# Designing a minibinder for Helicobacter MobC

Target, the plasmid mobilization relaxosome protein MobC: METKKVLICLKLHDYELLNQMAKKQNISKSKFIRQLLRIEEAQKILEILDKSSKFNAEMLLEISRVAGNINQIAHHLNLGFRANEESFTQEAKETKRIFLEFQSIAKQNQKLLQRILNA

Starting binder: MYEEAIEVVKNSSLSDDSKKILLEFLKLQHKFNKLVIKFAKKNGIRPEKYEKIFEEHMKKLLKAFKKLV

Structure prediction before any mutation:
Amino acid sequence: METKKVLICLKLHDYELLNQMAKKQNISKSKFIRQLLRIEEAQKILEILDKSSKFNAEMLLEISRVAGNINQIAHHLNLGFRANEESFTQEAKETKRIFLEFQSIAKQNQKLLQRILNA
Amino acid sequence: MYEEAIEVVKNSSLSDDSKKILLEFLKLQHKFNKLVIKFAKKNGIRPEKYEKIFEEHMKKLLKAFKKLV
Repeated sequence: METKKVLICLKLHDYELLNQMAKKQNISKSKFIRQLLRIEEAQKILEILDKSSKFNAEMLLEISRVAGNINQIAHHLNLGFRANEESFTQEAKETKRIFLEFQSIAKQNQKLLQRILNA
Repeated sequence: MYEEAIEVVKNSSLSDDSKKILLEFLKLQHKFNKLVIKFAKKNGIRPEKYEKIFEEHMKKLLKAFKKLV
């Protein structure tokens, strides 16, 4: 893995704080800085996952409303619209499974962030 | 759009953990989008509205990933 060296200037208070934090975790200052960068990365990813989760939930709500309206109209006209309930139930099961997987991904990202924060 | 987003993440400087999370997310989002379109068609709902909405969402994700990398 490639590494690059860089010289940075820190105010005395910031340098002492960096030393204290790295020592508390028994790691180098360089490794501590790398961990801080990973925290920012994980936080940006969490924002993306959160926005997408809200978008996906809104899409499910919208399509459920439209589907409910269609079923309501078909029922009023005594059409056999419900005849394919098994297929509809299977899609609902797949949707639930996908949503549980989205939650698992979000939890993986949160666990990564907690590991970095507790390290 | 899905394939382009996959390539942006794969070629990024993101950590391996972050790449894994984002690639799994993209795969699931693609599956979810397909499922919603299939659900719409089965219920006699025109899918074109949802196809356009998902295309716009994937564009926003791609833009967000390009900023992240």

All structures and outcomes here are computed predictions, untested by experiment.

## Step 1

The starting binder is the first template. Its Phe25 touches target Leu49, Ser52, Phe102 and Ile105; its Leu61 grazes Ile48 and Ser52. Should Phe25→Leu + Leu61→Lys leave predicted binding intact, or change it?

Result: Leave it about intact, so the template stays. Leu25 loses target Phe102 and Ile105, while Lys61 takes over binder His57's hydrogen bond to target Ser52.

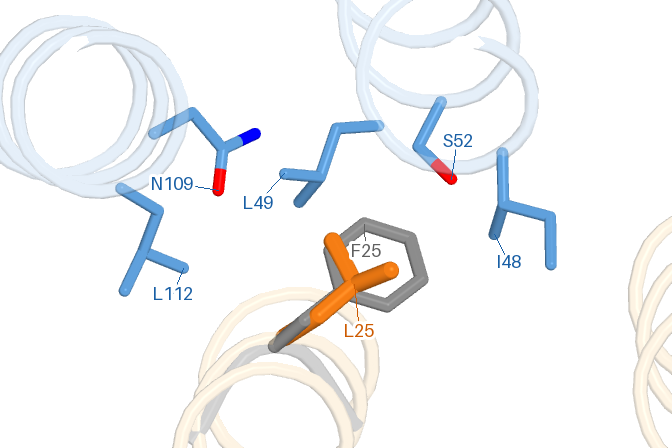
Phe25→Leu, overlaid near target Leu49 and Ser52, with the old side chain gray, the new orange and target residues blue. In every panel, a dashed line is a polar contact in that particular model; the text goes by what most predictions agree on, which may be fewer bonds.

## Step 2

Binder Lys42 bonds with target Ser87 and Glu91; binder Phe54, His57 and Phe65 cover target Ile48, Ser52, Phe55 and Met59. Should Lys42→Arg + Phe54→Met + His57→Gln + Phe65→Leu bind worse than the template?

Result: No, it is predicted to bind about the same and is not kept. Arg42 preserves the salt bridge to target Glu91, and packing gained elsewhere may offset the thinner contacts.

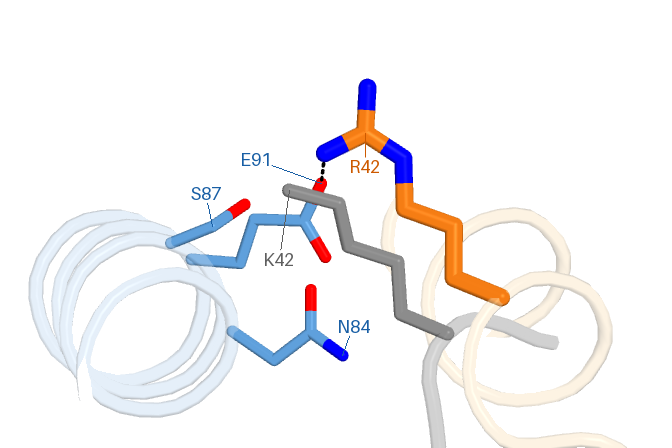
Lys42→Arg near target Ser87 and Glu91.

## Step 3

Binder Gln29 contacts target Asn56 and Phe102, Leu35 meets target Glu94 and Thr95, and binder Val36 and Gly44 touch little. What is the net effect of Gln29→Thr + Leu35→Tyr + Val36→Tyr + Gly44→Met?

Result: Essentially none is predicted, and the template stays. Tyr36 hydrogen-bonds to target Met59's backbone, perhaps balancing the bond lost to Asn56.

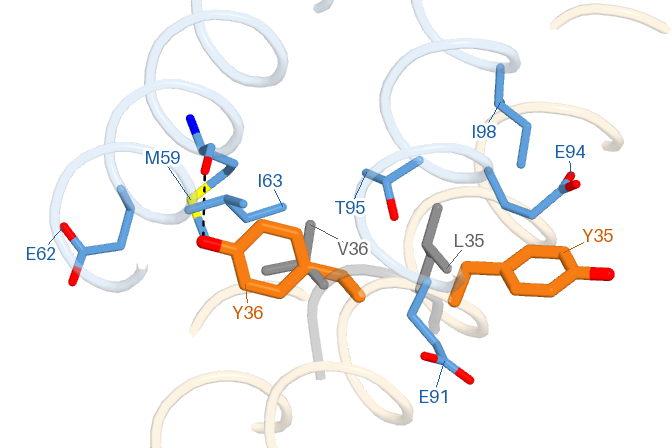
Leu35→Tyr + Val36→Tyr near target Met59, Ile63 and Ile98.

## Step 4

Binder Phe25 and Leu28 share target Phe102 and Ile105, while Ile53 and His57 share target Phe55. Is Phe25→Val + Leu28→Lys + Ile53→Asp + His57→Tyr a stronger binder than the template?

Result: No, it is predicted to be far weaker. No reliable complex emerges, so contacts cannot explain this, though placing charges against hydrophobic surface is plausibly costly.

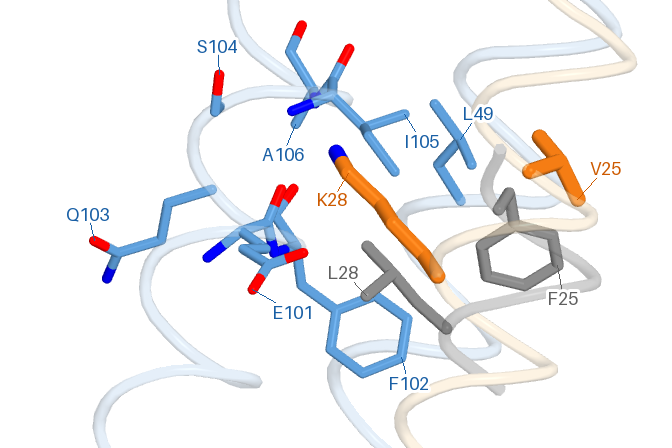
Phe25→Val + Leu28→Lys, overlaid near target Phe102 and Ile105.

## Step 5

Binder Ile21 rests on target Asn109, and Leu22 on target Ile45. Does Ile21→Val + Leu22→Phe weaken or strengthen the association?

Result: It greatly weakens the modelled association. Val21 hardly reaches target Asn109, and Phe22 moves to target Ile48. Both remain hydrophobic, suggesting a problem of shape.

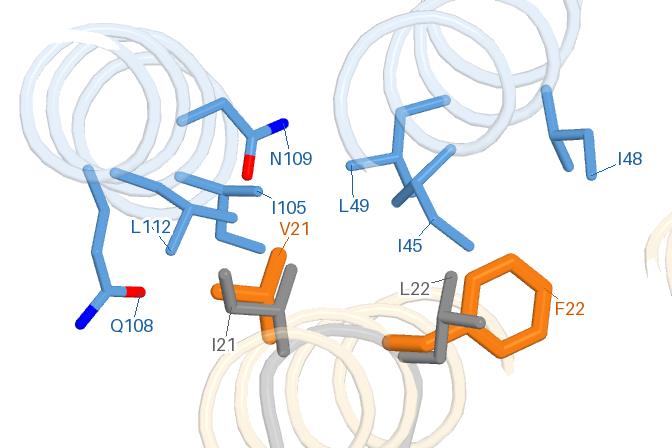
Ile21→Val + Leu22→Phe near target Ile45, Ile48 and Asn109.

## Step 6

Binder Leu28, Leu35 and Lys42 line the target helix from Glu91 to Ile105; Tyr50 covers target Met59, Glu62 and Ile63. Should Leu28→Tyr + Leu35→Ala + Lys42→Gly + Tyr50→Gln change predicted binding?

Result: Yes, for the worse. Tyr28 keeps leucine's partners, but Ala35 and Gln50 lose packing and Gly42 loses the salt bridge to target Glu91, all plausible costs.

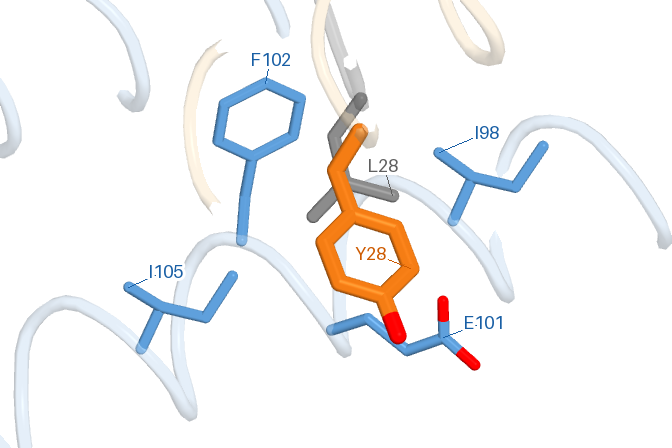
Leu28→Tyr near target Glu101, Phe102 and Ile105.

## Step 7

Binder Phe39 lies against target Ile63, Ala67 and Glu91; Gly44, in the binder's loop, has no steady partner. Should Phe39→Thr + Gly44→Trp bind worse than the template?

Result: Yes, predicted binding is worse. Thr39 touches target Ile63 and Phe88 but probably fills the space less well, and Trp44 finds no lasting contact.

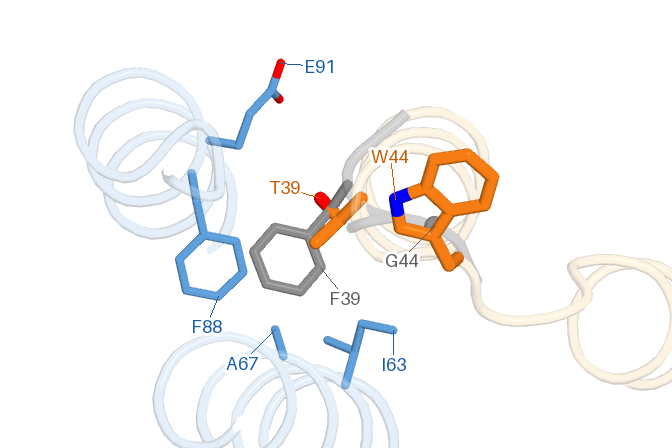
Phe39→Thr + Gly44→Trp near target Ile63, Ala67 and Phe88.

## Step 8

Binder Asp17 touches target Leu112, Leu28 covers target Glu101, Phe102 and Ile105, Lys42 pairs with target Glu91, and Asn43 grazes target Ile70. What is the net effect of Asp17→Phe + Leu28→Asn + Lys42→Leu + Asn43→His?

Result: A large gain in predicted binding, making this the template. The binder shifts: Phe17 lies on target Arg115, Ile116 and Ala119, and Leu42 on target Glu94 and Thr95. Asn28 and His43 hydrogen-bond to target Asn109 and Thr95, respectively. New packing and polar pairing probably both help, but no replacement can be credited alone.

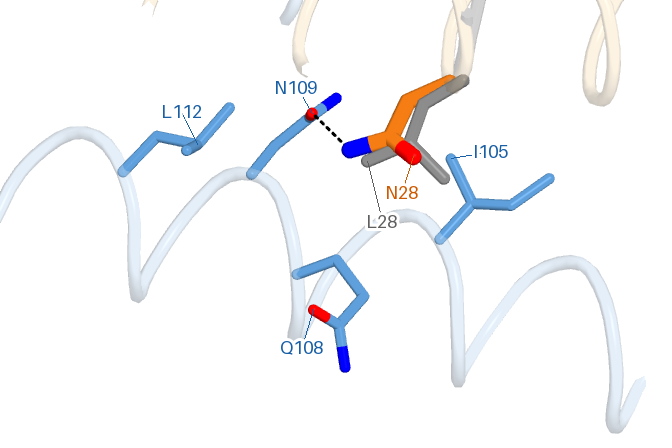
Leu28→Asn, overlaid near target Ile105 and Asn109.

## Step 9

Binder Phe25 now touches target Leu49 and Ser52, while His43 contacts target Ile70 and Thr95. Is Phe25→Ile + His43→Lys a stronger binder than the template?

Result: Yes, it is predicted to be stronger and becomes the template. Ile25 retains target Leu49. Lys43 meets target Ala67, keeps the Thr95 hydrogen bond and adds a salt bridge to Glu91. That charge pairing may help, although the two replacements are not separated.

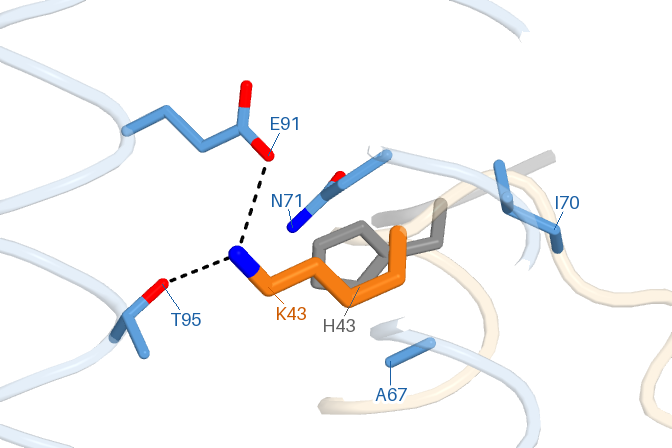
His43→Lys near target Ala67, Glu91 and Thr95.

## Step 10

Binder Ile25 touches target Leu49, Leu42 covers target Glu91, Glu94 and Thr95, Lys49 pairs with target Glu62, and Phe54 meets target Phe55 and Met59. Does Ile25→Val + Leu42→Gly + Lys49→Met + Phe54→Tyr weaken or strengthen the association?

Result: It sharply weakens the predicted association. Val25 keeps its partner, but Gly42 loses contact, Met49 trades a salt bridge for target Val66, and Tyr54 only brushes target Met59. These losses probably accumulate.

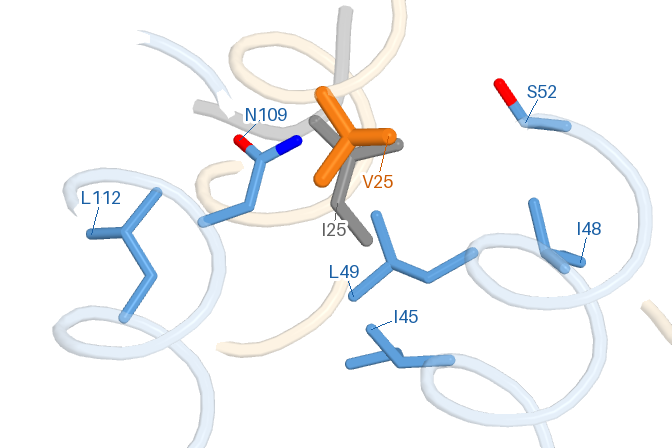
Ile25→Val near target Leu49 and Ser52.

## Step 11

Binder Ile25 meets target Leu49, Asn28 bonds to target Asn109, Gly44 grazes target Ile70, and Ile45 covers target Val66, Ala67 and Ile70. Should Ile25→Phe + Asn28→Leu + Gly44→Asn + Ile45→Leu leave binding intact?

Result: No, predicted binding worsens. Leu28 exchanges its hydrogen bond for packing, and binder Leu45 swaps target Ala67 for Ile63. The starting residues at 25 and 28 may suit the shifted pose less well.

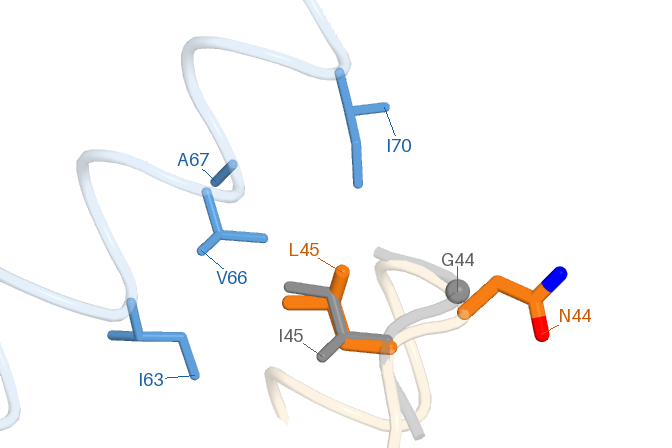
Binder Gly44→Asn + Ile45→Leu near target Val66 and Ile70.

## Step 12

Binder Leu35 sits against target Ile98, Glu101 and Phe102; Lys43 bonds with target Glu91 and Thr95. Should Leu35→Ala + Lys43→Gln bind worse than the template?

Result: Yes, worse binding is expected. Ala35 retains only target Phe102, and Gln43 touches only target Ile70. Reduced packing and the missing salt bridge could each contribute.

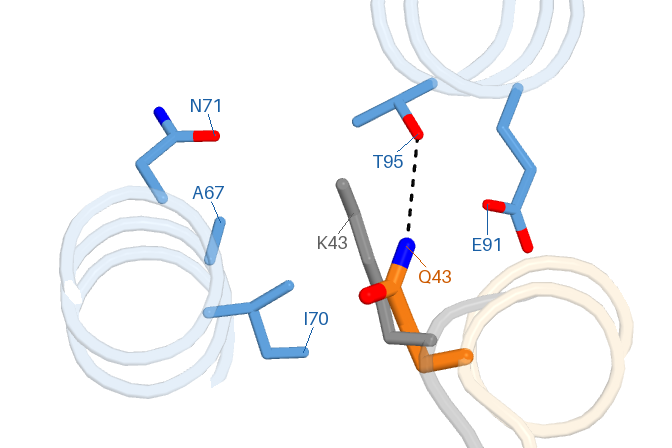
Lys43→Gln near target Ile70, Glu91 and Thr95.

## Step 13

Binder Ser18 hydrogen-bonds to target Glu41, while Lys31 skims target Ile105 and Gln108. What is the net effect of Ser18→Lys + Lys31→Asn?

Result: A net loss in computed binding. Lys18 lies on target Ile45 instead of pairing with Glu41, and binder Asn31 stays peripheral. Short serine may simply fit that acid better.

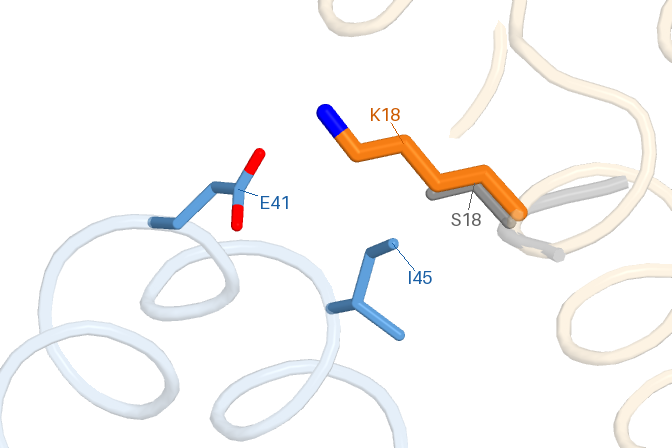
Ser18→Lys near target Glu41 and Ile45.

## Step 14

Binder Lys38 touches target Ile98, Phe39 meets target Ile63, Ala67, Ile98 and Phe99, and binder Phe54 and Phe65 cover target Phe55, Met59 and Ile48. Is Lys38→His + Phe39→Ile + Phe54→Met + Phe65→Leu a stronger binder?

Result: No, it is predicted to be roughly equivalent, and the template stays. His38 keeps its partner, Ile39 occupies much the same patch, and Met54 and Leu65 hold target Phe55 and Ile48. Hydrophobic bulk apparently suffices without these phenyl rings.

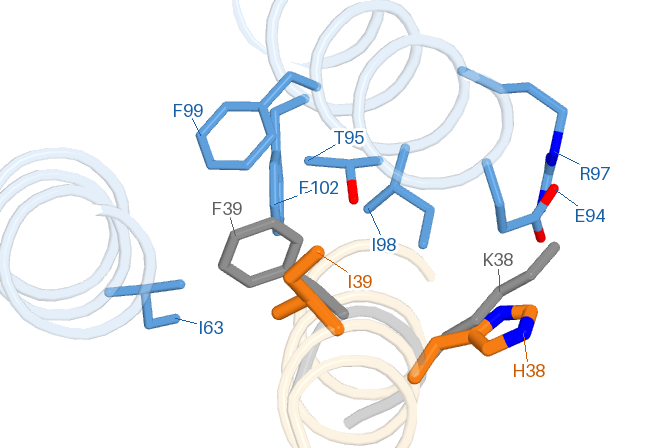
Lys38→His + Phe39→Ile near target Ile63, Ile98 and Phe99.

## Step 15

Binder Ile21 touches target Arg115 and Ile116, Glu24 meets target Leu112, Asn28 bonds to target Asn109, and Lys31 touches little. Does Ile21→Tyr + Glu24→Tyr + Asn28→Val + Lys31→Val weaken or strengthen the association?

Result: It greatly weakens the predicted association. The binder's placement is too uncertain to read contacts; crowding by tyrosines and a lost hydrogen bond are only possibilities.

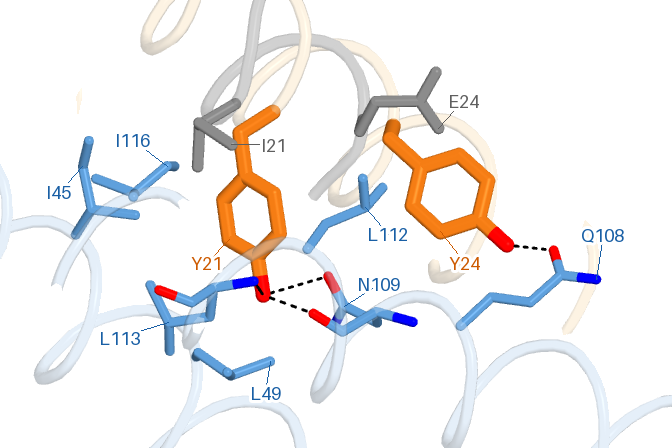
Ile21→Tyr + Glu24→Tyr near target Leu112 and Ile116.

## Step 16

Binder Lys43 pairs with target Glu91, and Phe54 rests on target Phe55 and Met59. Should Lys43→Asp + Phe54→Asn leave predicted binding intact, or change it?

Result: Change it, for the worse. Asp43 touches only target Ile70, and Asn54 scarcely reaches target Met59. An acid cannot pair with glutamate, and asparagine probably suits the hydrophobic patch poorly.

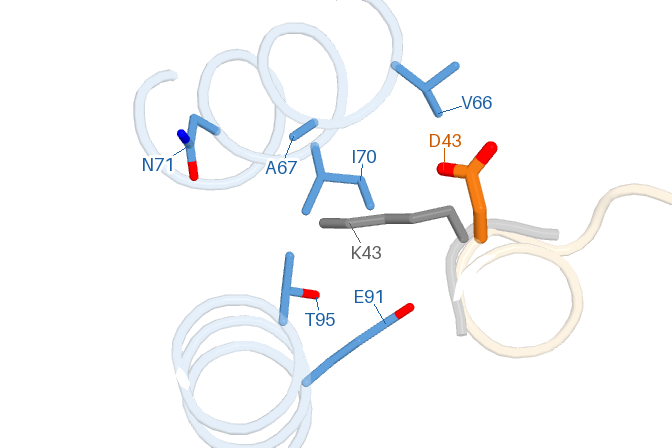
Lys43→Asp near target Ile70 and Glu91.

## Step 17

Binder Phe54 covers target Phe55 and Met59, while Phe65 leans on target Ile48. Should Phe54→His + Phe65→Asp bind worse than the template?

Result: Yes, far worse in the prediction. His54 has no steady partner and Asp65 only grazes target Ile48, suggesting that this binder helix needs a nonpolar face.

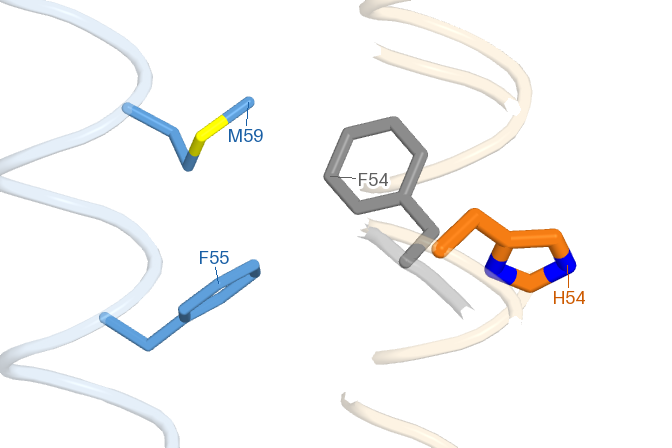
Phe54→His near target Phe55 and Met59.

## Step 18

Binder Lys38 touches target Ile98, and Tyr50 touches target Met59 and Ile63. What is the net effect of Lys38→Asn + Tyr50→Trp?

Result: A large loss in predicted binding. Asn38 loses contact, Trp50 trades target Ile63 for Glu62, and binder Leu42 loses packing. The larger ring may disturb the fit.

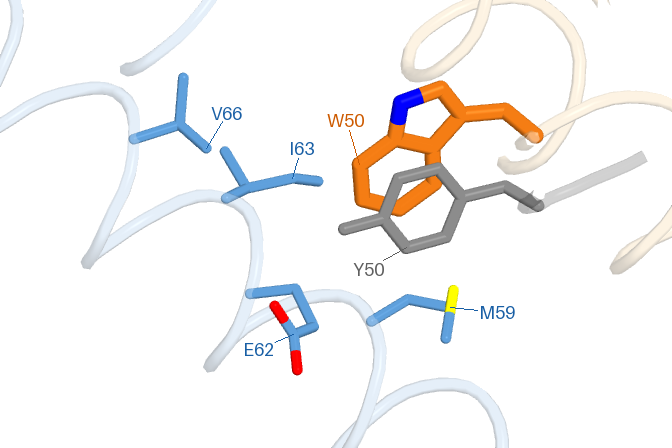
Tyr50→Trp near target Met59, Glu62 and Ile63.

## What the predictions favor

The best design, predicted to bind far better than the start, comes from steps 8 and 9 and carries Asp17→Phe + Phe25→Ile + Leu28→Asn + Lys42→Leu + Asn43→Lys.

Final binder: MYEEAIEVVKNSSLSDFSKKILLEILKNQHKFNKLVIKFAKLKGIRPEKYEKIFEEHMKKLLKAFKKLV

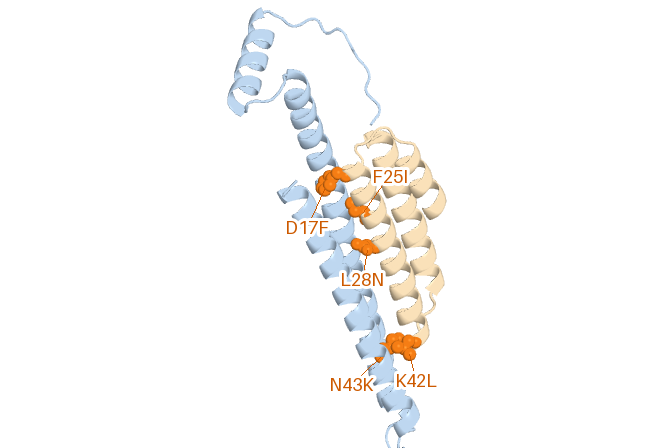
The final complex, with the target pale blue, the binder pale orange and replaced side chains as orange spheres.

Because replacements come in groups, preferences at single positions are inferences. The predictions favor a long hydrophobic face on the binder: Phe17 and Ile21 against target Ile116, Ile25 against target Leu49, and Phe32, Leu35 and Phe39 along target Ile98 to Phe102. On the neighboring binder helix, Tyr50, Phe54 and Phe65 cover target Ile63, Met59, Phe55 and Ile48. Isoleucine at binder position 39, methionine at 54 and leucine at 65 appear tolerated.

They also favor matched polar partners: binder Ser18, Asn28, Lys43 and Lys49 with target Glu41, Asn109, Glu91 and Glu62, respectively.

On the binder, they argue against shrinking 35 or 42 to alanine or glycine, resizing Ile21 or Tyr50, removing the positive charge at 43, and placing polar side chains at 39, 54 or 65.